Researcher: A phenylalanine sits amid acidic and basic side chains on a helical face of rubrerythrin, our target. The binder is a nanobody, numbered sequentially along its chain.

Target sequence: MTQRVDGEAILHLLAQNEQEVAKVYRHIAEDAKMGDIYFENMAKDEDNHHKAYMKLAEQAKADGGWVVDADEYDFFRLRLERSLLAKPEELLEKAKKIRDKMEMFELAERIERETVEIVRELQDIIPRFAPEELKIIEREEKAHLKKVTERIRDNMLNVRGM

Starting nanobody: DVQLVESGGGLVQAGGSLRLSCAASGFTFSKYNLYWGRQAPGKGREWVSGIRKKRSRTAYASSVKGRFTISRDNAKNTLYLQMNNLKPEDTALYYCAKRISPYTHEYYWGQGTQVTVSS

Predicted structure:
């Protein structure tokens, strides 16, 4: 069973998320206590993902939207609605309220993990829409998740060692 | 007639475990994504977990991820929720759910099974 979905709107939401995540990562990179240059590099990647999603949104608009399995789309929407990605405009303010380094890295981990999950689920509902581009984005977001997870482990070992 | 019948709830101490079951009938079980939701006293219903028709794909609310595991047995028409490391805030009436039809956003919800976690 199928329904038509506004793919442009979904891709704009993802593009907005990448823009806000870049701001969060630059906030982390500039903090003297957190001083982690790797977050500036990840922020640059998120700027590129923002541009990629904006281009894909133009393509989805030109295609007249997506035709998807309705039950699979409901599953995707429920995942998205419960994720940090549902309200990108709240991300930077959430990050600015965090003072603890471990808590900040846990926010970054959640951001990356949920982004990977959503991109993966999106590809499942639209397997023929820009499959090479979306797989590249997923791969790069997985690399970000790995990096953040490593930073969390390093920070935990330092805390325990103190 | 569609039926979703939850069982396995009860009273458990914090840190404990429970396994919920949802026996389904009246529809082709294997053709639907399935969900667990919960409702704590005085609060609205919230989504807890979902499992796609393709059993290898699951999703969880952030508050339960790593502690709860959803699964399904299509041969037995049964949905499961394994709940580990239970906390007092997990206290709620737990429901299983499915989409009423592919053409609506409405869900059929079971009667629910009560889970109460004491400190």
């Amino acid at each position: 069973m199928t329904q038509r979905v506004d793919g442009e709107a979904i891709l704009h939401l993802l593009a907005q998320n990448e823009q806000e995540v870049a701001k969060v990562y630059r906030h982390i990179a500039e903090d003297a206590k957190m001083g982690d240059i790797y977050f500036e590099n990840m922020a640059k990647d998120e700027d590129n993902h923002h541009k990629a999603y904006m281009k894909l949104a133009e393509q989805a608009k030109a295609d007249g939207g997506w035709v998807v399995d309705a039950d699979e789309y409901d599953f995707f929407r429920l995942r998205l609605e419960r994720s940090l990605l549902a309200k990108p405009e709240e991300l930077l303010e959430k990050a600015k309220k965090i003072r603890d380094k471990m808590e900040m890295f846990e926010l970054a981990e959640r951001i990356e993990r949920e982004t990977v999950e959503i991109v993966r689920e999106l590809q499942d509902i639209i397997p023929r829409f820009a499959p090479e581009e979306l797989k590249i984005i997923e791969r790069e977001e997985k690399a970000h998740l790995k990096k953040v997870t490593e930073r969390i482990r390093d920070n935990m070992l330092n805390v325990r060692g103190m | 007639d569609v039926q979703l019948v939850e069982s396995g709830g009860g009273l458990v101490q914090a840190g404990g475990s429970l396994r919920l079951s949802c026996a389904a009938s009246g529809f082709t079980f294997s053709k639907y994504n399935l969900y667990w939701g919960r409702q704590a006293p005085g609060k609205g219903r919230e989504w807890v977990s979902g499992i796609r028709k393709k059993r290898s794909r699951t999703a969880y609310a952030s508050s339960v991820k790593g502690r709860f595991t959803i699964s399904r047995d299509n041969a037995k028409n049964t949905l499961y929720l394994q709940m580990n490391n239970l906390k007092p805030e997990d206290t709620a009436l737990y429901y299983c759910a499915k989409r009423i039809s592919p053409y609506t956003h409405e869900y059929y919800w079971g009667q629910g099974t009560q889970v109460t976690v004491s400190s």

The first round puts phenylalanine in place of Tyr35, in the binder's CDR1 loop. What happens?

Modeller: It comes out behind in the prediction. All structures and binding outcomes here are computed from modelled interfaces, not measured. The swap removes a hydroxyl, but neither design docks reliably, so contacts cannot explain the result.

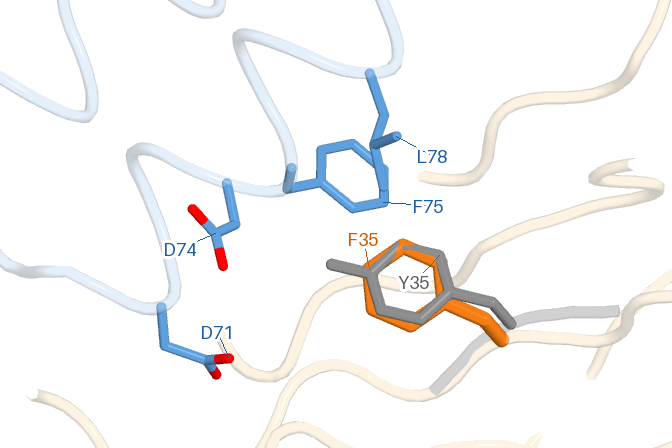
Phenylalanine (orange) in place of Tyr35 (gray), with target residues Asp71, Asp74, Phe75 and Leu78 in blue. In every panel, a dashed line is a polar contact in that particular model; the text goes by what most predictions agree on, which may be fewer bonds.

Researcher: And leucine in place of Tyr35?

Modeller: That is also a poorer predicted binder than the start, so tyrosine stays. Leucine is hydrophobic but lacks both ring and hydroxyl, and again there is no dependable pose to interpret.

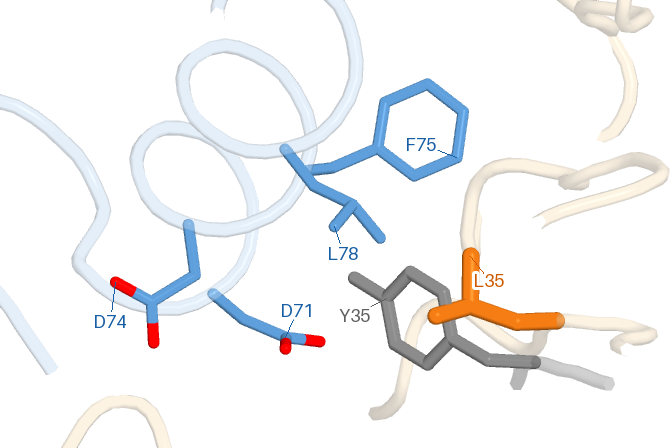
Leucine in place of Tyr35, with target Asp71, Asp74, Phe75 and Leu78.

Researcher: What about arginine in place of Tyr32, also in CDR1?

Modeller: Computed binding goes up, making this the best design so far. The nanobody now has a credible pose, with Arg32 resting against target Asp71 in a salt bridge. Pairing those opposite charges plausibly helps anchor the loop.

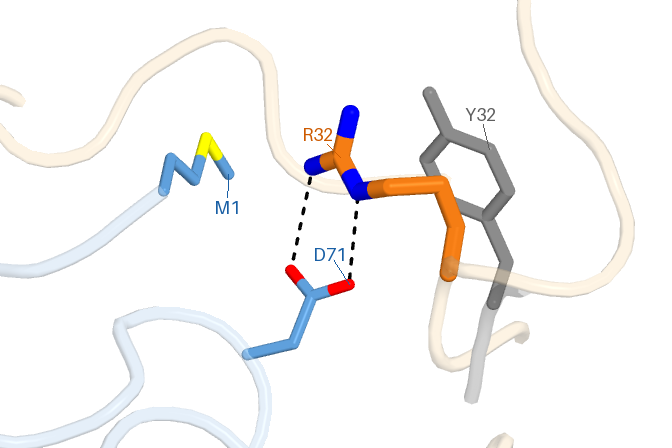
Arginine in place of Tyr32, with target Met1 and Asp71.

Researcher: Building on that, what does arginine in place of His105 do in CDR3?

Modeller: It is predicted to be tolerated, with essentially no change, and is not kept. Histidine lies against target Arg77. Arginine does too, adding a salt bridge to target Glu81, but repulsion from Arg77 may cancel the benefit.

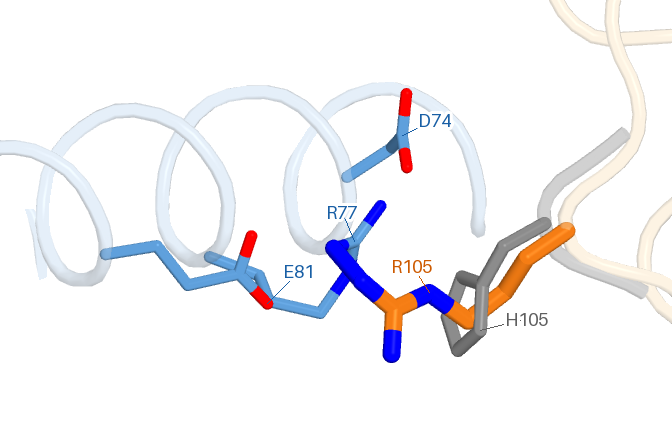
Arginine in place of His105, with target Asp74, Arg77 and Glu81.

Researcher: And glutamine in place of Ala59, in CDR2?

Modeller: That is predicted to stabilize the complex and carries forward. Alanine already touches target Phe75 and Arg79. Glutamine preserves this packing and adds hydrogen bonds to the target's Phe75 backbone and Glu121, so its longer, polar side chain seems to reach partners that a methyl group cannot.

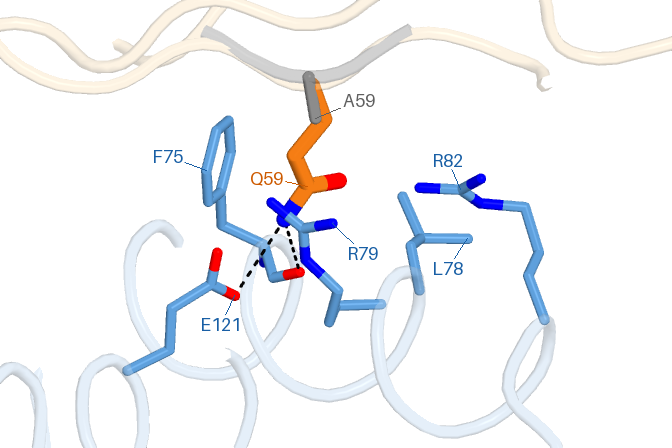
Glutamine in place of Ala59, with target Phe75, Arg79 and Glu121.

Researcher: The next round spans all three loops: threonine in place of Asn33, phenylalanine in place of Arg57 and arginine in place of His105.

Modeller: The combination comes out ahead in the prediction, and all three stay. Thr33 hydrogen-bonds to target Asp71, as asparagine does, but trades a bond to target Glu72 for packing against Phe75. Phe57 gives up a salt bridge to target Asp124, yet removes a positive charge beside target Arg120 and lies along Arg120, Glu121 and Asp124. Position 105 exchanges its hydrogen bond and packing with target Arg77 for salt bridges to Asp74 and Glu81.

Elsewhere, binder Arg52 and Lys54 gain bridges to target Glu121 and Asp124 respectively, while binder Gln59 loses its bond to Glu121. Better charge matching may explain the gain, but no single swap can claim it.

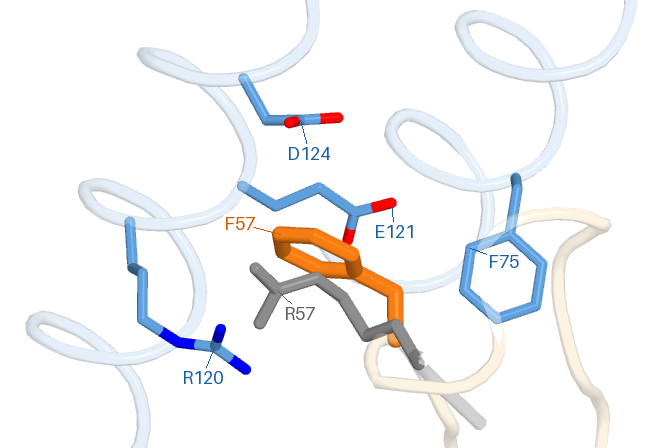
Phenylalanine in place of Arg57, with target Phe75, Arg120, Glu121 and Asp124.

Researcher: What about threonine in place of Ser56 in CDR2, with aspartate in place of Tyr107 in CDR3?

Modeller: Computed binding drops sharply, and neither is kept. Ser56 only grazes target Arg120, as Tyr107 does target Leu78, and the variant has no reliable pose. Such light contacts do not explain the loss, though another acid may be unwelcome on this largely acidic face.

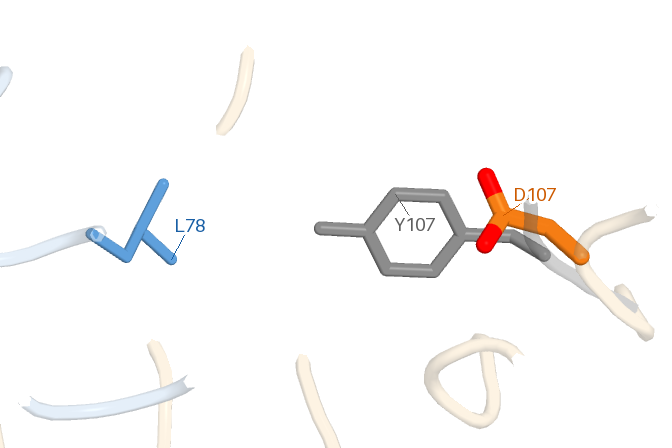
Aspartate in place of Tyr107, overlaid on the earlier design's pose, with target Leu78.

Researcher: Within CDR2, how about arginine in place of Lys53, glycine in place of Arg55 and aspartate in place of Thr58?

Modeller: The set is predicted to be very damaging and is discarded. Beforehand, Lys53 brushes target Asp69 and Glu72, Arg55 has no consistent partner, and the Thr58 backbone hydrogen-bonds to target Arg79. Afterwards, the nanobody cannot be placed with confidence. A less positive, more flexible loop could be responsible.

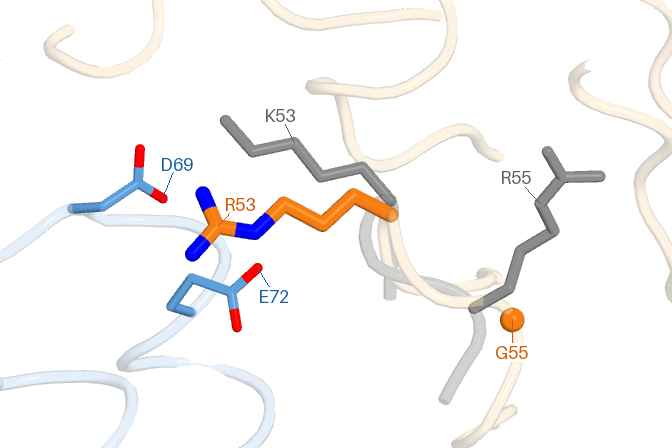
Arginine in place of Lys53 and glycine in place of Arg55, with target Asp69 and Glu72.

Researcher: And methionine in place of Arg52 with glutamine in place of Phe57, in the same loop?

Modeller: This is a far poorer predicted binder, so both swaps are dropped. Arg52 leans on target Phe75 and forms salt bridges with Glu72, Glu121 and Asp124, while binder Phe57 covers the patch around target Arg120. The variant has no trustworthy pose. Methionine cannot balance those acids, which probably matters, though losing the ring may too.

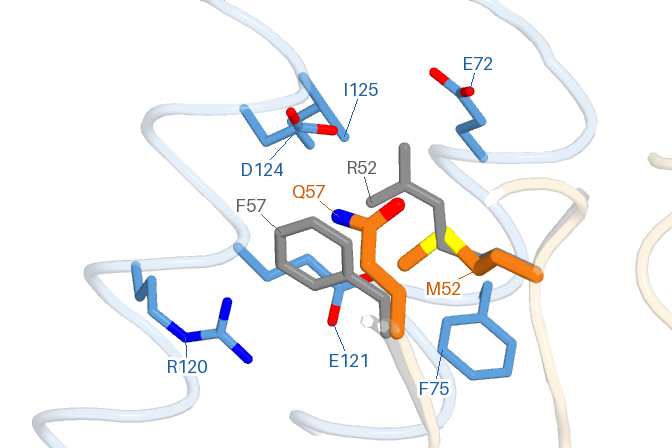
Methionine in place of Arg52 and glutamine in place of Phe57, overlaid on the earlier pose, with target Glu72, Phe75, Arg120, Glu121 and Asp124.

Researcher: Suppose we pair arginine in place of Lys53 and aspartate in place of Thr58 with alanine in place of Arg99, in CDR3?

Modeller: That falls far behind the best design so far in the prediction and is set aside. Arg53 gains salt bridges to target Asp69 and Glu72, and Asp58 retains the backbone bond to target Arg79. But Ala99 forfeits the bridge to target Asp74, and binder Lys54 and Phe57 lose their hold on target Asp124. The new bridges apparently cannot offset the other changes.

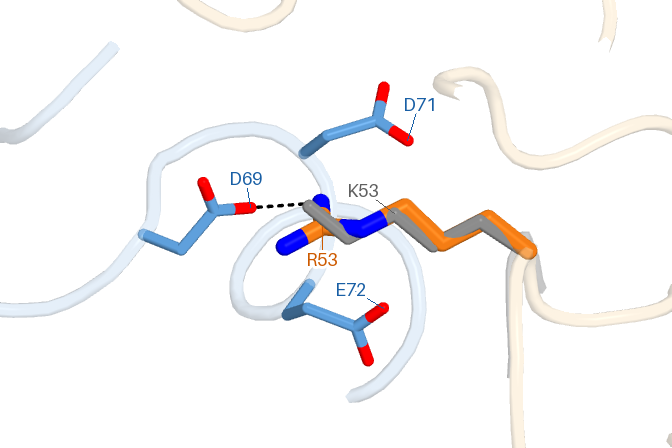
Arginine in place of Lys53, with target Asp69, Asp71 and Glu72.

Researcher: What about asparagine in place of Arg99 and glutamate in place of Tyr103, both in CDR3?

Modeller: The pair is predicted to be advantageous and joins the best design so far. Asn99 holds target Asp74 by a hydrogen bond instead of a salt bridge. Tyr103 contacts target Met1 and Ala70 and bonds to the Thr2 backbone, whereas Glu103 merely skims target Gln3. Binder Arg105 gains packing against target Arg77. These contacts do not readily explain the improvement, and neither swap is isolated.

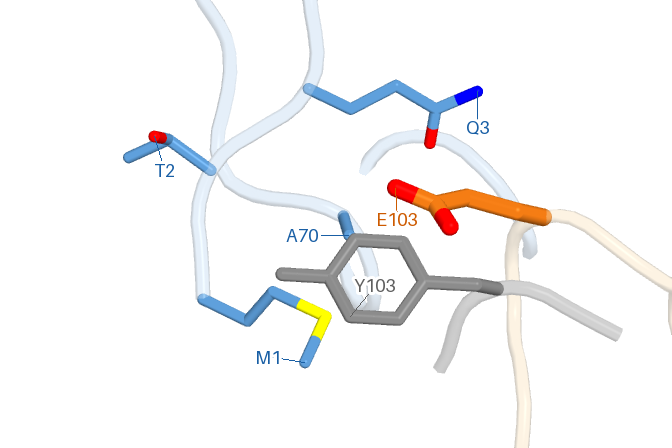
Glutamate in place of Tyr103, with target Met1, Thr2, Gln3 and Ala70.

Researcher: And tyrosine in place of Arg32 with arginine in place of Phe57, their starting residues?

Modeller: That is predicted to destabilize the complex greatly, so Arg32 and Phe57 remain. Tyrosine loses the salt bridge to target Asp71. Arg57 bridges to target Asp124 but again crowds the positive target Arg120. Binder Arg52 and Lys54 lose their respective bridges to target Glu121 and Asp124, although binder Lys53 gains one to target Asp69. Arginine at 57 may compete with its neighbours for the same acids.

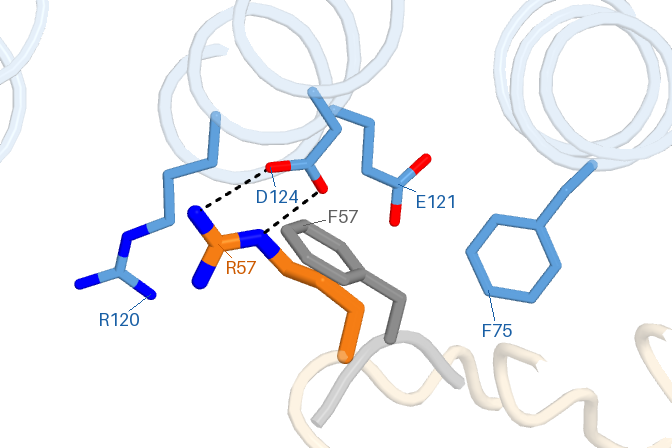
Arginine in place of Phe57, with target Phe75, Arg120, Glu121 and Asp124.

Researcher: How does alanine in place of Gln59 fare alongside alanine in place of Asn99?

Modeller: Computed binding goes down, and neither carries forward. Ala59 still touches target Phe75 but loses the bond to its backbone and the packing against target Arg79. Ala99 loses the hydrogen bond to target Asp74. Gains elsewhere, including a bridge from binder Lys53 to target Glu72, seem insufficient to compensate.

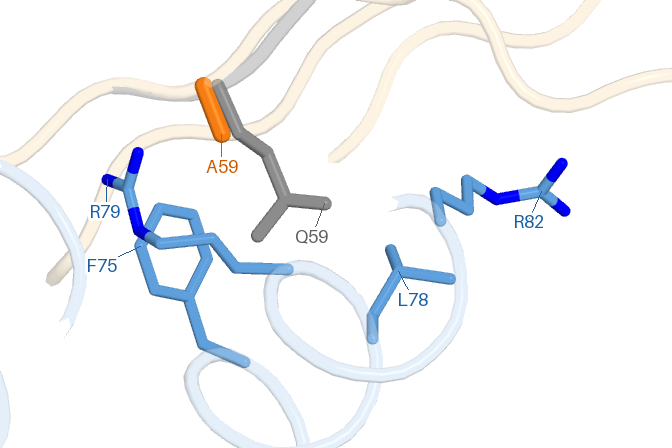
Alanine in place of Gln59, with target Phe75, Leu78, Arg79 and Arg82.

Researcher: This round has glutamine in place of Ile51 and glutamine in place of Thr58 in CDR2, plus serine in place of Arg105 in CDR3.

Modeller: It gives a poorer predicted binder and is not adopted. Position 51 still hardly reaches target Phe75, and position 58 keeps its backbone bond to target Arg79. Ser105 hydrogen-bonds to target Arg77 and relieves the repulsion, but surrenders packing there and the bridge to target Glu81. That trade may be costly, despite a new backbone bond from binder Ser56 to target Arg120, though the glutamines could contribute too.

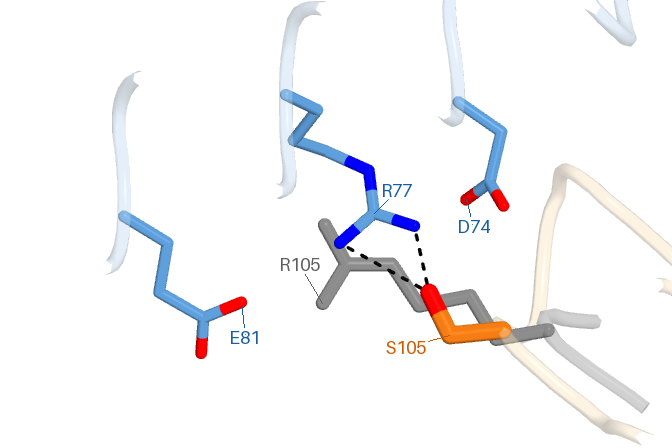
Serine in place of Arg105, with target Asp74, Arg77 and Glu81.

Researcher: What about alanine in place of Gln59 alone?

Modeller: It is predicted to be damaging, so glutamine stays. The hydrogen bond to the target's Phe75 backbone and the packing against its Arg79 both disappear. With no other swap involved, this suggests that glutamine's value lies in those contacts.

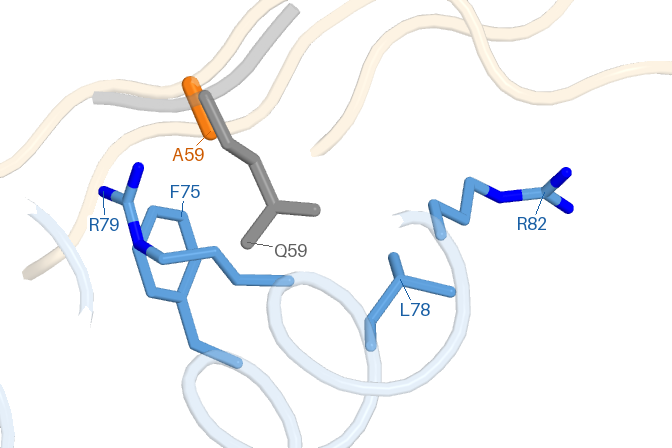
Alanine in place of Gln59, with target Phe75, Leu78, Arg79 and Arg82.

Researcher: And threonine in place of Ile51, tyrosine in place of Arg52 and proline in place of Asn99?

Modeller: Computed binding falls steeply, and none is kept. No convincing pose emerges. Ile51 has little contact with target Phe75 to lose, but tyrosine cannot reproduce Arg52's salt bridges, and proline cannot donate Asn99's hydrogen bond to target Asp74. Either loss, or a distorted loop, could be the cause.

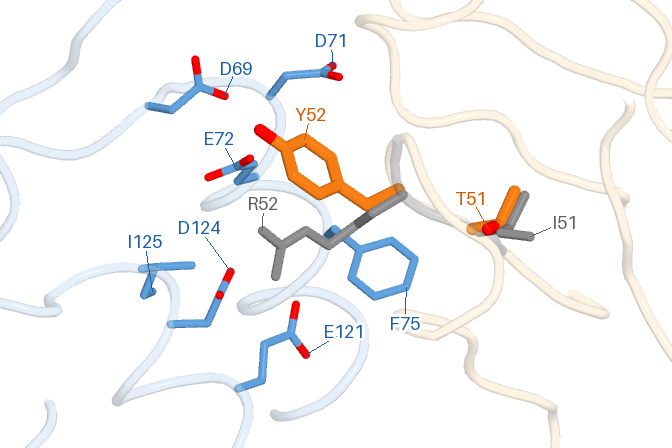
Tyrosine in place of Arg52 and threonine in place of Ile51, overlaid on the earlier pose, with target Glu72, Phe75, Glu121 and Asp124.

Researcher: Which design is best overall?

Modeller: The one from round eleven, carrying Arg32, Thr33, Phe57, Gln59, Asn99, Glu103 and Arg105. It is a far better predicted binder than the start, with a confidently modelled interface.

Final sequence: DVQLVESGGGLVQAGGSLRLSCAASGFTFSKRTLYWGRQAPGKGREWVSGIRKKRSFTQYASSVKGRFTISRDNAKNTLYLQMNNLKPEDTALYYCAKNISPETREYYWGQGTQVTVSS

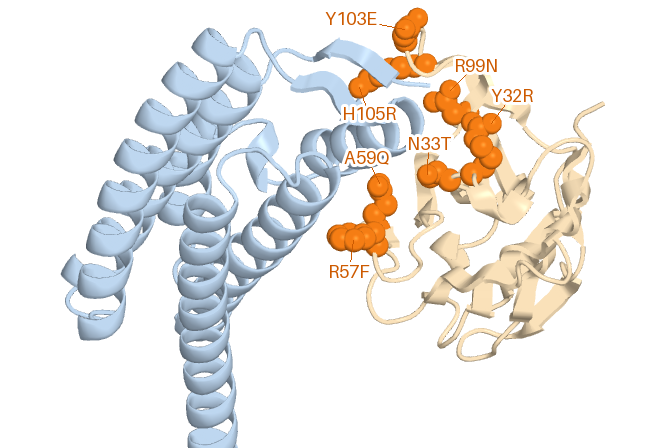
The final complex, with the target pale blue, the binder pale orange and side chains that differ from the start as orange spheres.

Researcher: So what does this target want from a binder?

Modeller: The predictions favor packing around target Phe75 and Leu78, surrounded by partners for the acids. Binder Thr33, Tyr35 and framework Trp47 cover that hydrophobic centre, while Gln59 reaches the Phe75 backbone with its amide. Positive side chains suit binder position 32, facing target Asp71; 52, facing Glu72, Glu121 and Asp124; 54, facing Asp124; and 105, facing Glu81. Target Asp74 accepts neutral hydrogen-bond donors at binder positions 35, 99 and 107, and an uncharged ring at 57 appears to suit the patch by target Arg120.

Single swaps support Arg32, Gln59 and keeping Tyr35, while the rest is inferred from combinations and contacts. The predictions argue against shortening Gln59 to alanine and, less directly, against replacing Arg52, putting arginine at 57, or introducing aspartate at 58 or 107. They favor charge placed where it meets an opposite charge without crowding a like one.